The target is acyl CoA:acetate/3-ketoacid CoA transferase subunit alpha from Brevibacillus.

Target sequence: MYGGFGTIGSPALLIDALLQKGVRDLTLIGIDAGYPDVGIGKLISHGRVKKLLTTHIGSNPEAGQQMMDGRLAVTFCPQGIFAEKIRAGGVGIPGILVDARMWGEATDGREAVLFEGKPCWMEPALTADVGIVYAKQADTYGNLIYDKSARNLNPLVAMAAEITIAEVEEIVPAGELDPEKIVTPGIFVDYMVNRSGGNS

Starting nanobody sequence: EVQLVESGGGVVQPGGSLRLSCAASGFPMKYYEMSWVRQAPGKGPEWVSSISGYGGSTLYADSVKGRFTISRDNSKNTLYLQMNSLRPEDTALYYCAKEAGGDDEGRLYSSQGTLVTVSS

Predicted complex (target, then binder):
Amino acid sequence: MYGGFGTIGSPALLIDALLQKGVRDLTLIGIDAGYPDVGIGKLISHGRVKKLLTTHIGSNPEAGQQMMDGRLAVTFCPQGIFAEKIRAGGVGIPGILVDARMWGEATDGREAVLFEGKPCWMEPALTADVGIVYAKQADTYGNLIYDKSARNLNPLVAMAAEITIAEVEEIVPAGELDPEKIVTPGIFVDYMVNRSGGNS
Amino acid sequence: EVQLVESGGGVVQPGGSLRLSCAASGFPMKYYEMSWVRQAPGKGPEWVSSISGYGGSTLYADSVKGRFTISRDNSKNTLYLQMNSLRPEDTALYYCAKEAGGDDEGRLYSSQGTLVTVSS
Repeated sequence: MYGGFGTIGSPALLIDALLQKGVRDLTLIGIDAGYPDVGIGKLISHGRVKKLLTTHIGSNPEAGQQMMDGRLAVTFCPQGIFAEKIRAGGVGIPGILVDARMWGEATDGREAVLFEGKPCWMEPALTADVGIVYAKQADTYGNLIYDKSARNLNPLVAMAAEITIAEVEEIVPAGELDPEKIVTPGIFVDYMVNRSGGNS
Repeated sequence: EVQLVESGGGVVQPGGSLRLSCAASGFPMKYYEMSWVRQAPGKGPEWVSSISGYGGSTLYADSVKGRFTISRDNSKNTLYLQMNSLRPEDTALYYCAKEAGGDDEGRLYSSQGTLVTVSS
């Protein structure tokens, strides 16, 4: 599972490290497929991805071509509930009920559930074995601060993965972060990579 | 039928240069990652370099970074490897490889390879 929206708030060094390690047959979960030869799109461009769960692929023609050729299995999640499914996964909620009239094309052969007389879909929560995220700052305890629009899905991904790896612009000593600005508590972060250190 | 045919190998002195070519036929090369793999005498295959279908993203083994350049011409269905500052340890049979097609097929390698010998 990866954070970012397009290239904004994307863990570019972690993606490059995955490419260099030669990892294959990846199952990816994220809001989009990135762009050709850029960020998360590099994993698709190099044939490293077997399955993709996303909201759209329109920014990446290579993902479209691979889907048509049978090289990439794509599952689409409704754009309006994607973040909520990840949030549920991060707190141990196995699924969410969504209004079937609002989200009606997300049936996938499922039967509607009546809840207080309202037809609903049961949408499974999203979790992953590994989450890769980007943050502006961290301390040595792994507490994370994000920068505005680069926050996007990164906090949700950090909580929804069994192992969370954070790519950070700056690491400061413990206690030097403003505690009121910390968005991701360090208990959710298993590993960190510092961009300014040149490590991935 | 998918075919990959390499050329451009030869004997060169240490510090010399060679350019390898791989002509692809039977598939549109632009839809696939392409790679160079080499095998030195008595050793297993070693990955050398890979390039994305559009050609905007390249990867290199640490042993060749800064010396080798992978490129492609999709209009000619041709893959290239520019090898500079050649060393005796670069002596090997060089193969080009196509990324696997749909479902479960491994990489397709060229059958012959092109021999590069670096010796004084």

Every structure and every shift in binding described here comes from prediction, with nothing measured.

## Design 1: positions 53 and 103

The binder, numbered sequentially along its chain, takes leucine in place of Gly53 and tyrosine in place of Asp103. Gly53, in CDR2, only grazes target Ser45 and Glu62, while Asp103, in CDR3, has no lasting partner. For binding to the target, the pair is predicted to be highly beneficial.

Leu53 rests against target His46 and Gln66, and its backbone hydrogen-bonds to Ser45 and Glu62. Tyr103 meets target Lys50. The binder also shifts, loosening its CDR1 contacts and bringing its Glu33 into a salt bridge with target Arg24. Leucine plausibly fills space that glycine leaves empty, but neither swap can be credited alone. Both enter the running best.

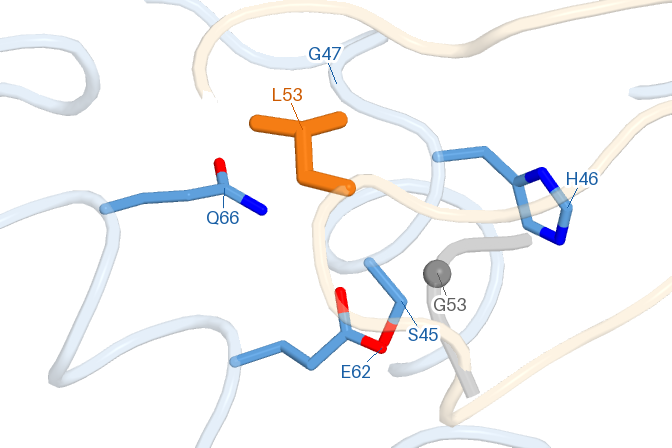
Leucine in place of Gly53, with the old residue gray, the new one orange and target residues, including Ser45, His46 and Gln66, blue. Dashes in these pictures mark polar contacts in a single prediction; the discussion ignores those that don't recur across predictions.

## Design 2: position 57

Tyrosine goes in place of binder Ser57, which sits against target Asp37 and His46 and hydrogen-bonds to the histidine. With this swap, the design likely ranks far below the running best in predicted binding. No reliable bound arrangement emerges, perhaps because a ring cannot fit where serine nestles. Ser57 stays.

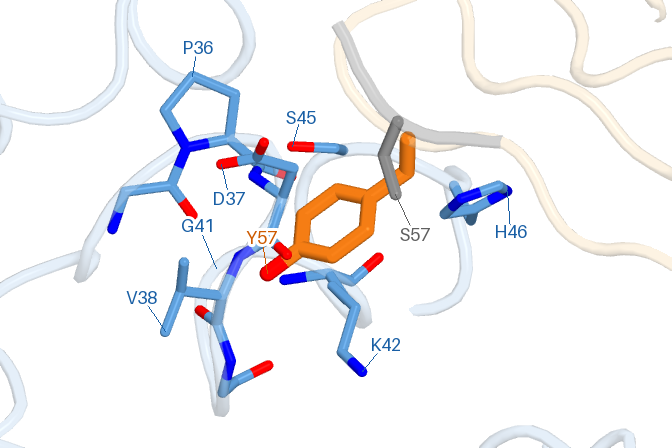
Tyrosine in place of Ser57, laid onto the earlier pose near target Asp37, Lys42 and His46.

## Design 3: position 53

This design has tyrosine in place of binder Leu53, which lies against target His46 and Gln66 and bonds through its backbone to Ser45 and Glu62. With tyrosine there, the modelled binder appears to underperform the running best by a wide margin. Its placement is uncertain, and the larger, stiffer side chain may crowd the target's helices. Leucine is retained.

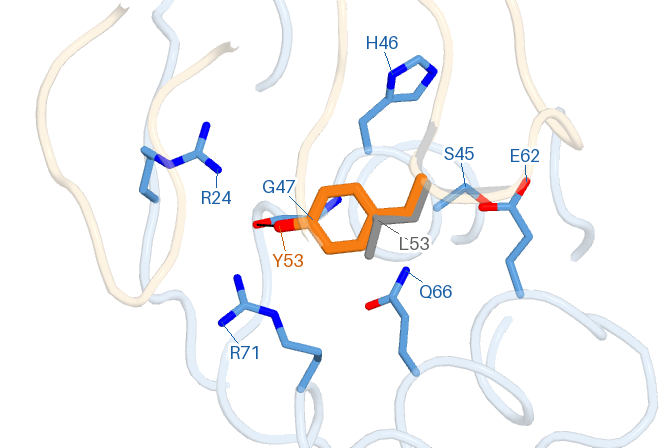
Tyrosine in place of Leu53, among target Ser45, His46, Glu62 and Gln66.

## Design 4: position 103

The swap is glutamine in place of binder Tyr103, which leans on target Lys50. The predicted binding verdict: improved. Gln103 finds no consistent partner, so the contacts do not explain the gain, though they suggest that touching Lys50 is dispensable. Glutamine joins the running best.

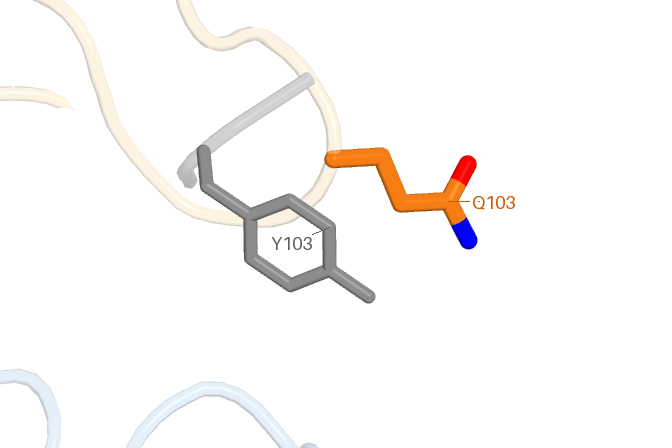
Glutamine in place of Tyr103, with the old binder laid onto the new pose and no target residue near enough to draw.

## Design 5: positions 50, 52 and 54

Around CDR2, the binder takes aspartate in place of Ser50, asparagine in place of Ser52 and leucine in place of Tyr54. Ser50 brushes target His46, Ser52 fits against target Ser45 and His46, and Tyr54 rests on target Glu62. Together, these swaps sharply lower predicted affinity.

There is no dependable pose to inspect. Enlarging both serines may crowd His46, but the cause is not isolated. None of the swaps is kept.

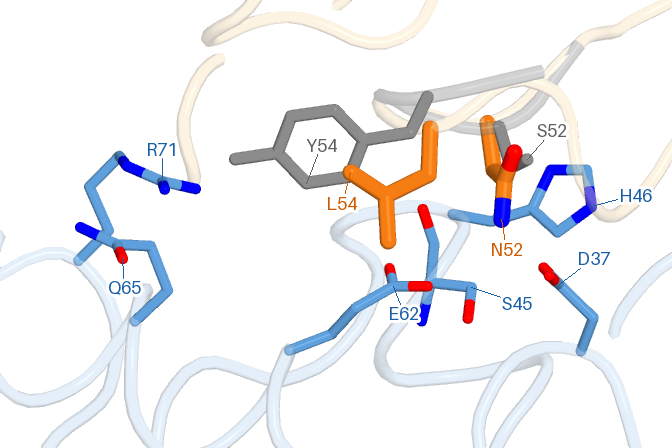
Leucine in place of Tyr54 and asparagine in place of Ser52, laid onto the earlier pose by target Ser45, His46 and Glu62.

## Design 6: positions 52, 54 and 57

Asparagine in place of binder Ser52 now comes with glycine in place of Tyr54 and threonine in place of Ser57. Both serines contact target His46, and the tyrosine contacts target Glu62. For binding, the combination is computed to be strongly detrimental.

The complex cannot be modelled with confidence. As in designs 2 and 5, a serine next to His46 has grown, which hints at tight space, though glycine could also loosen the loop. The running best stands.

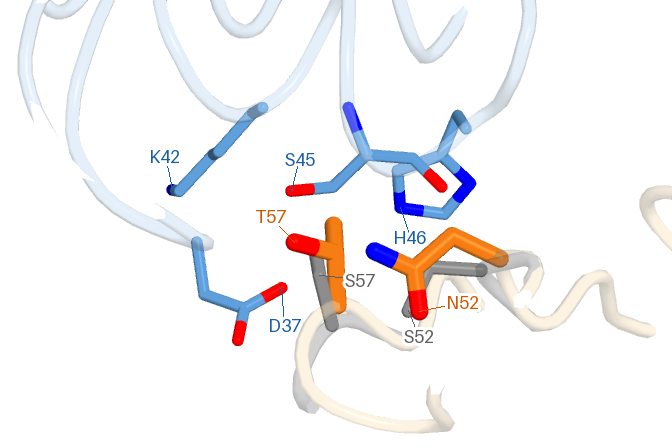
Threonine in place of Ser57 and asparagine in place of Ser52, laid onto the earlier pose by target Asp37, Ser45 and His46.

## Design 7: position 56

Arginine goes in place of binder Gly56, which scarcely reaches target Asp37. With arginine, the design likely ranks alongside the running best in predicted binding.

Arg56 forms salt bridges with target Asp37 and Glu62, and binder Glu99 settles against target Arg24. The cost of ordering a flexible side chain and stripping its water may cancel the attraction. The swap is not adopted here.

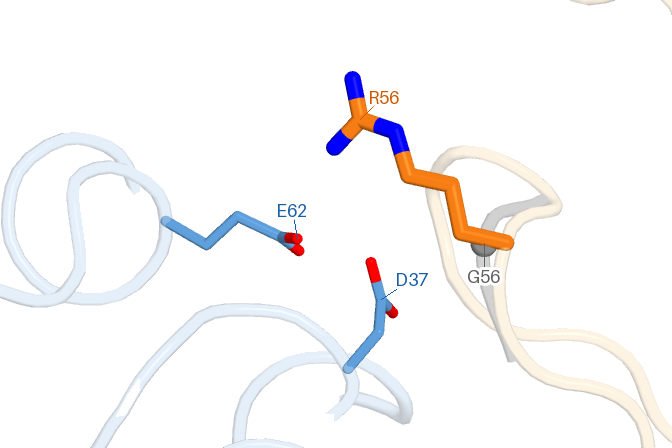
Arginine in place of Gly56, with target Asp37 and Glu62.

## Design 8: positions 54, 56 and 99

The binder takes serine in place of Tyr54, arginine in place of Gly56 and, in CDR3, aspartate in place of Glu99. Tyr54 lies on target Glu62, while the other two only skim target Asp37 and Arg24, respectively. With all three in place, the modelled binder appears to outbind the running best.

Ser54 hardly meets Glu62, Arg56 pairs with Asp37, and Asp99 holds Arg24 by a salt bridge and a backbone hydrogen bond. Binder Gln103 and Asp104 gain main-chain bonds to target Gln20 and Lys21, while binder Ser57 loses its backbone bond to His46. Since arginine alone is neutral, the gain presumably needs at least one other swap, with the shorter aspartate perhaps drawing CDR3 closer. All three carry forward.

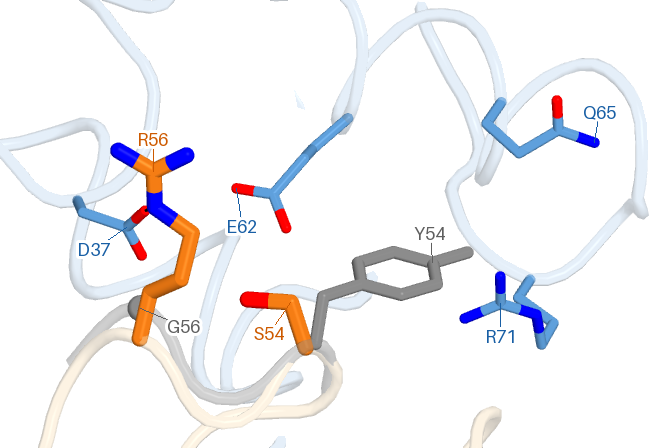
Serine in place of Tyr54 and arginine in place of Gly56, near target Asp37 and Glu62.

## Design 9: positions 33 and 103

Aspartate goes in place of both Glu33 and Gln103 in the binder. Glu33 bridges target Arg24 and Arg48 and hydrogen-bonds to His46, while Gln103 lies along target Gln20 and Lys21, bonding to both. The computed binding verdict: much worsened.

No trustworthy pose results. A shorter acid may fail to span the two arginines, but either swap could be responsible. Both are dropped.

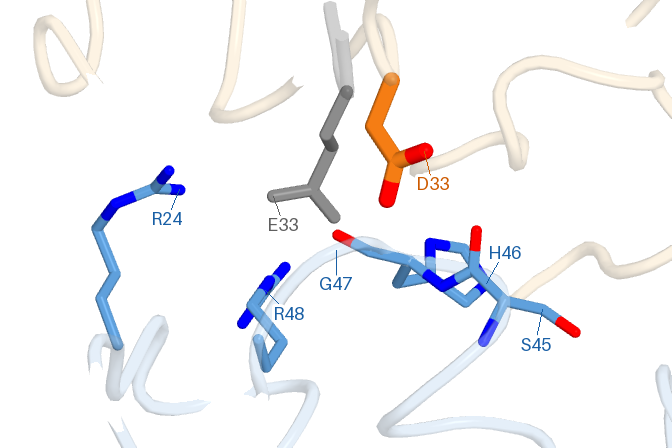
Aspartate in place of Glu33, with target Arg24, His46 and Arg48.

## Design 10: position 53

The swap is valine in place of binder Leu53, which now touches target His46 and shares a main-chain hydrogen bond with Ser45. Valine lowers the binder's predicted affinity.

It keeps the Ser45 bond but lies against target Glu62 instead of His46. Binder Ser52 and Ser54 gain bonds to target Asp37, while CDR3 loses part of its hold on Gln20 and Lys21. Valine may be too short for a site where tyrosine seems too large. Leu53 remains.

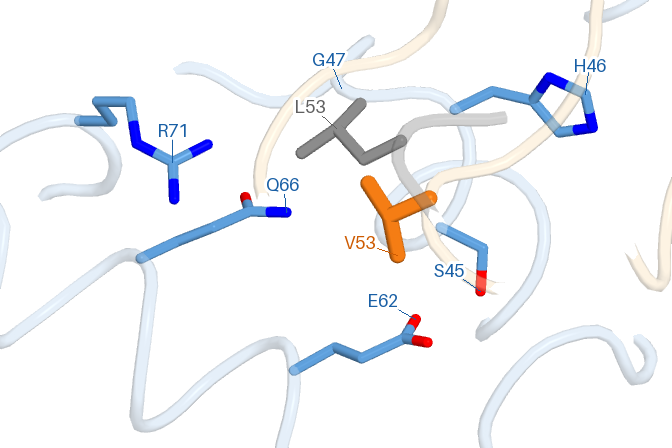
Valine in place of Leu53, beside target Ser45, His46 and Glu62.

## Design 11: positions 31, 33 and 53

The binder takes phenylalanine in place of Tyr31, isoleucine in place of Glu33 and asparagine in place of Leu53. On the target, Tyr31 contacts Arg71, Glu33 engages Arg24, Arg48 and His46, and Leu53 meets Ser45 and His46. For binding, this set is predicted to be severely detrimental.

The binder finds no convincing placement. Removing Glu33's charge and Leu53's nonpolar surface are both plausible causes. The running best is unchanged.

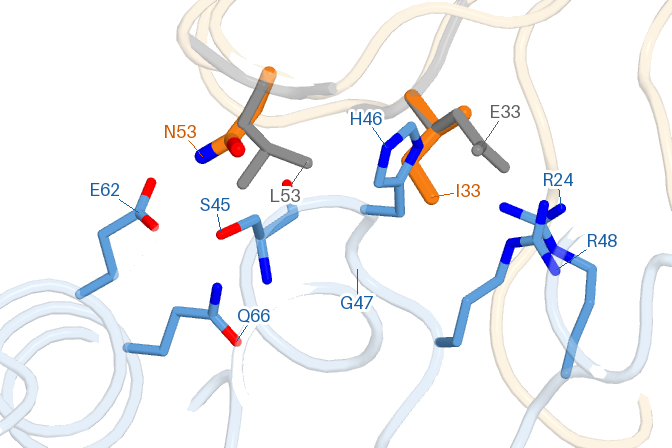
Isoleucine in place of Glu33 and asparagine in place of Leu53, laid onto the earlier pose by target Arg24, His46 and Arg48.

## Design 12: position 31

Aspartate goes in place of Tyr31, the CDR1 residue resting on target Arg71. With this swap, the design is expected to rank level with the running best as a binder. Asp31 forms a salt bridge with Arg71 but also approaches target Asp69, so repulsion may offset the attraction. Tyr31 stays.

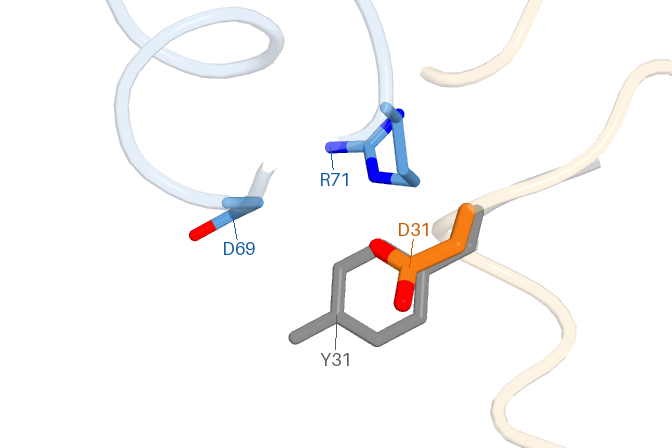
Aspartate in place of Tyr31, with target Asp69 and Arg71.

## Design 13: positions 53, 102 and 104

The binder takes glutamate in place of Leu53, aspartate in place of Gly102 and threonine in place of Asp104. Leu53 contacts target Ser45 and His46, Gly102 skirts target Gln20 through Gly22, and Asp104 bonds to the backbone of target Lys21. So changed, the modelled binder appears to fall far short of the running best.

Its pose is unresolved. Burying a charge at position 53 could be costly, as could reshaping CDR3. Nothing carries forward.

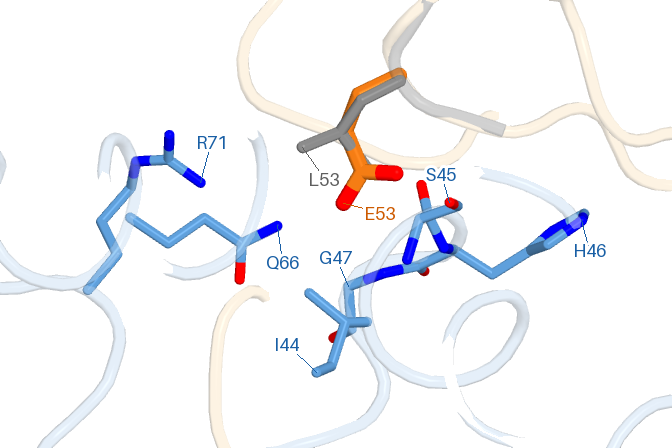
Glutamate in place of Leu53, laid onto the earlier pose near target Ser45, His46 and Gln66.

## Design 14: position 103

The only swap is aspartate in place of binder Gln103, which lies against and hydrogen-bonds to target Gln20 and Lys21. The predicted verdict on binding: greatly worsened.

Asp103 keeps no stable contact, and neighbouring Asp104 loses its bond to Lys21. Glutamine's longer, neutral side chain probably suits this helix end better. This swap could account for design 9 by itself, leaving aspartate at position 33 an open question. Gln103 is retained.

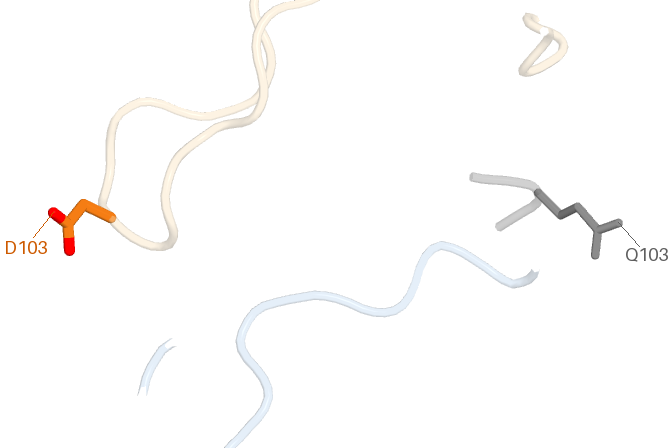
Aspartate in place of Gln103, with the old binder laid onto the new pose and no target residue within drawing range.

## Design 15: positions 58 and 99

The binder takes asparagine in place of Thr58 and serine in place of Asp99. Thr58 lightly touches target His46, and Asp99 forms a salt bridge and a backbone bond with target Arg24. The pair steeply lowers expected affinity.

Asn58 has no regular partner, Ser99 merely grazes Arg24, and CDR3 loses its main-chain bonds to target Gln20 and Lys21. CDR2 gains hydrogen bonds to target Asp37 and His46, apparently without compensating. The lost salt bridge is the likelier cause, though it is not tested alone. Neither swap is kept.

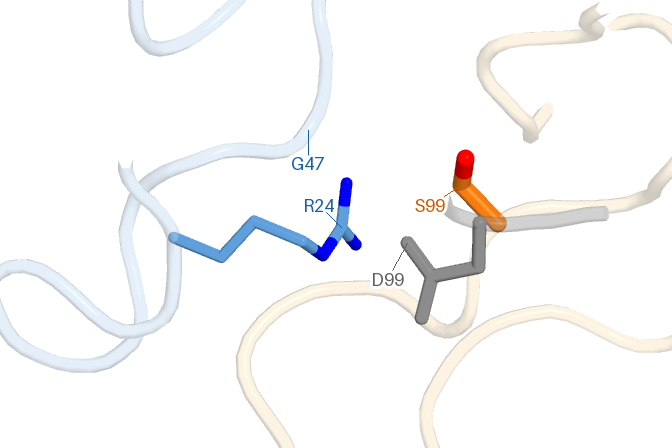
Serine in place of Asp99, with target Arg24 and Gly47.

## What the predictions favor

Design 8 is the overall best, with a confidently modelled interface and far better predicted binding than the start. It differs from the start by Leu53, Ser54, Arg56, Asp99 and Gln103.

Final sequence: EVQLVESGGGVVQPGGSLRLSCAASGFPMKYYEMSWVRQAPGKGPEWVSSISLSGRSTLYADSVKGRFTISRDNSKNTLYLQMNSLRPEDTALYYCAKDAGGQDEGRLYSSQGTLVTVSS

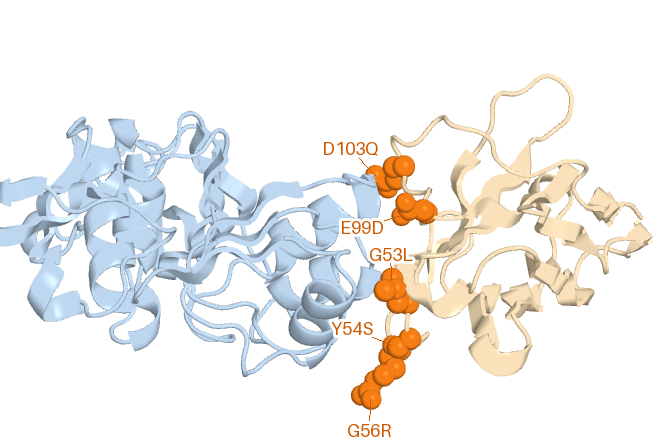
The whole final complex, with the target pale blue, the binder pale orange and side chains that differ from the start as orange spheres.

The predictions favor a binder that closely surrounds target His46, with small serines at 52 and 57 and leucine at 53, where it beats both valine and tyrosine. They also favor acids facing the target's arginines: Glu33 for Arg24 and Arg48, and Asp99 for Arg24. Support for Ser52 and both acids comes only from combined swaps.

At target Gln20 and Lys21, the preferred arrangement is a neutral glutamine at binder position 103, with CDR3 close enough for main-chain bonding. Binder Trp47, Leu59 and Tyr60 also contact that helix but are never varied.

The models argue against bulk at binder position 57, aspartate at 103, and combinations that make 53 polar or remove the charge at 33 or 99. Positions 31 and 56 are more tolerant, but a new salt bridge at either brings no predicted gain by itself.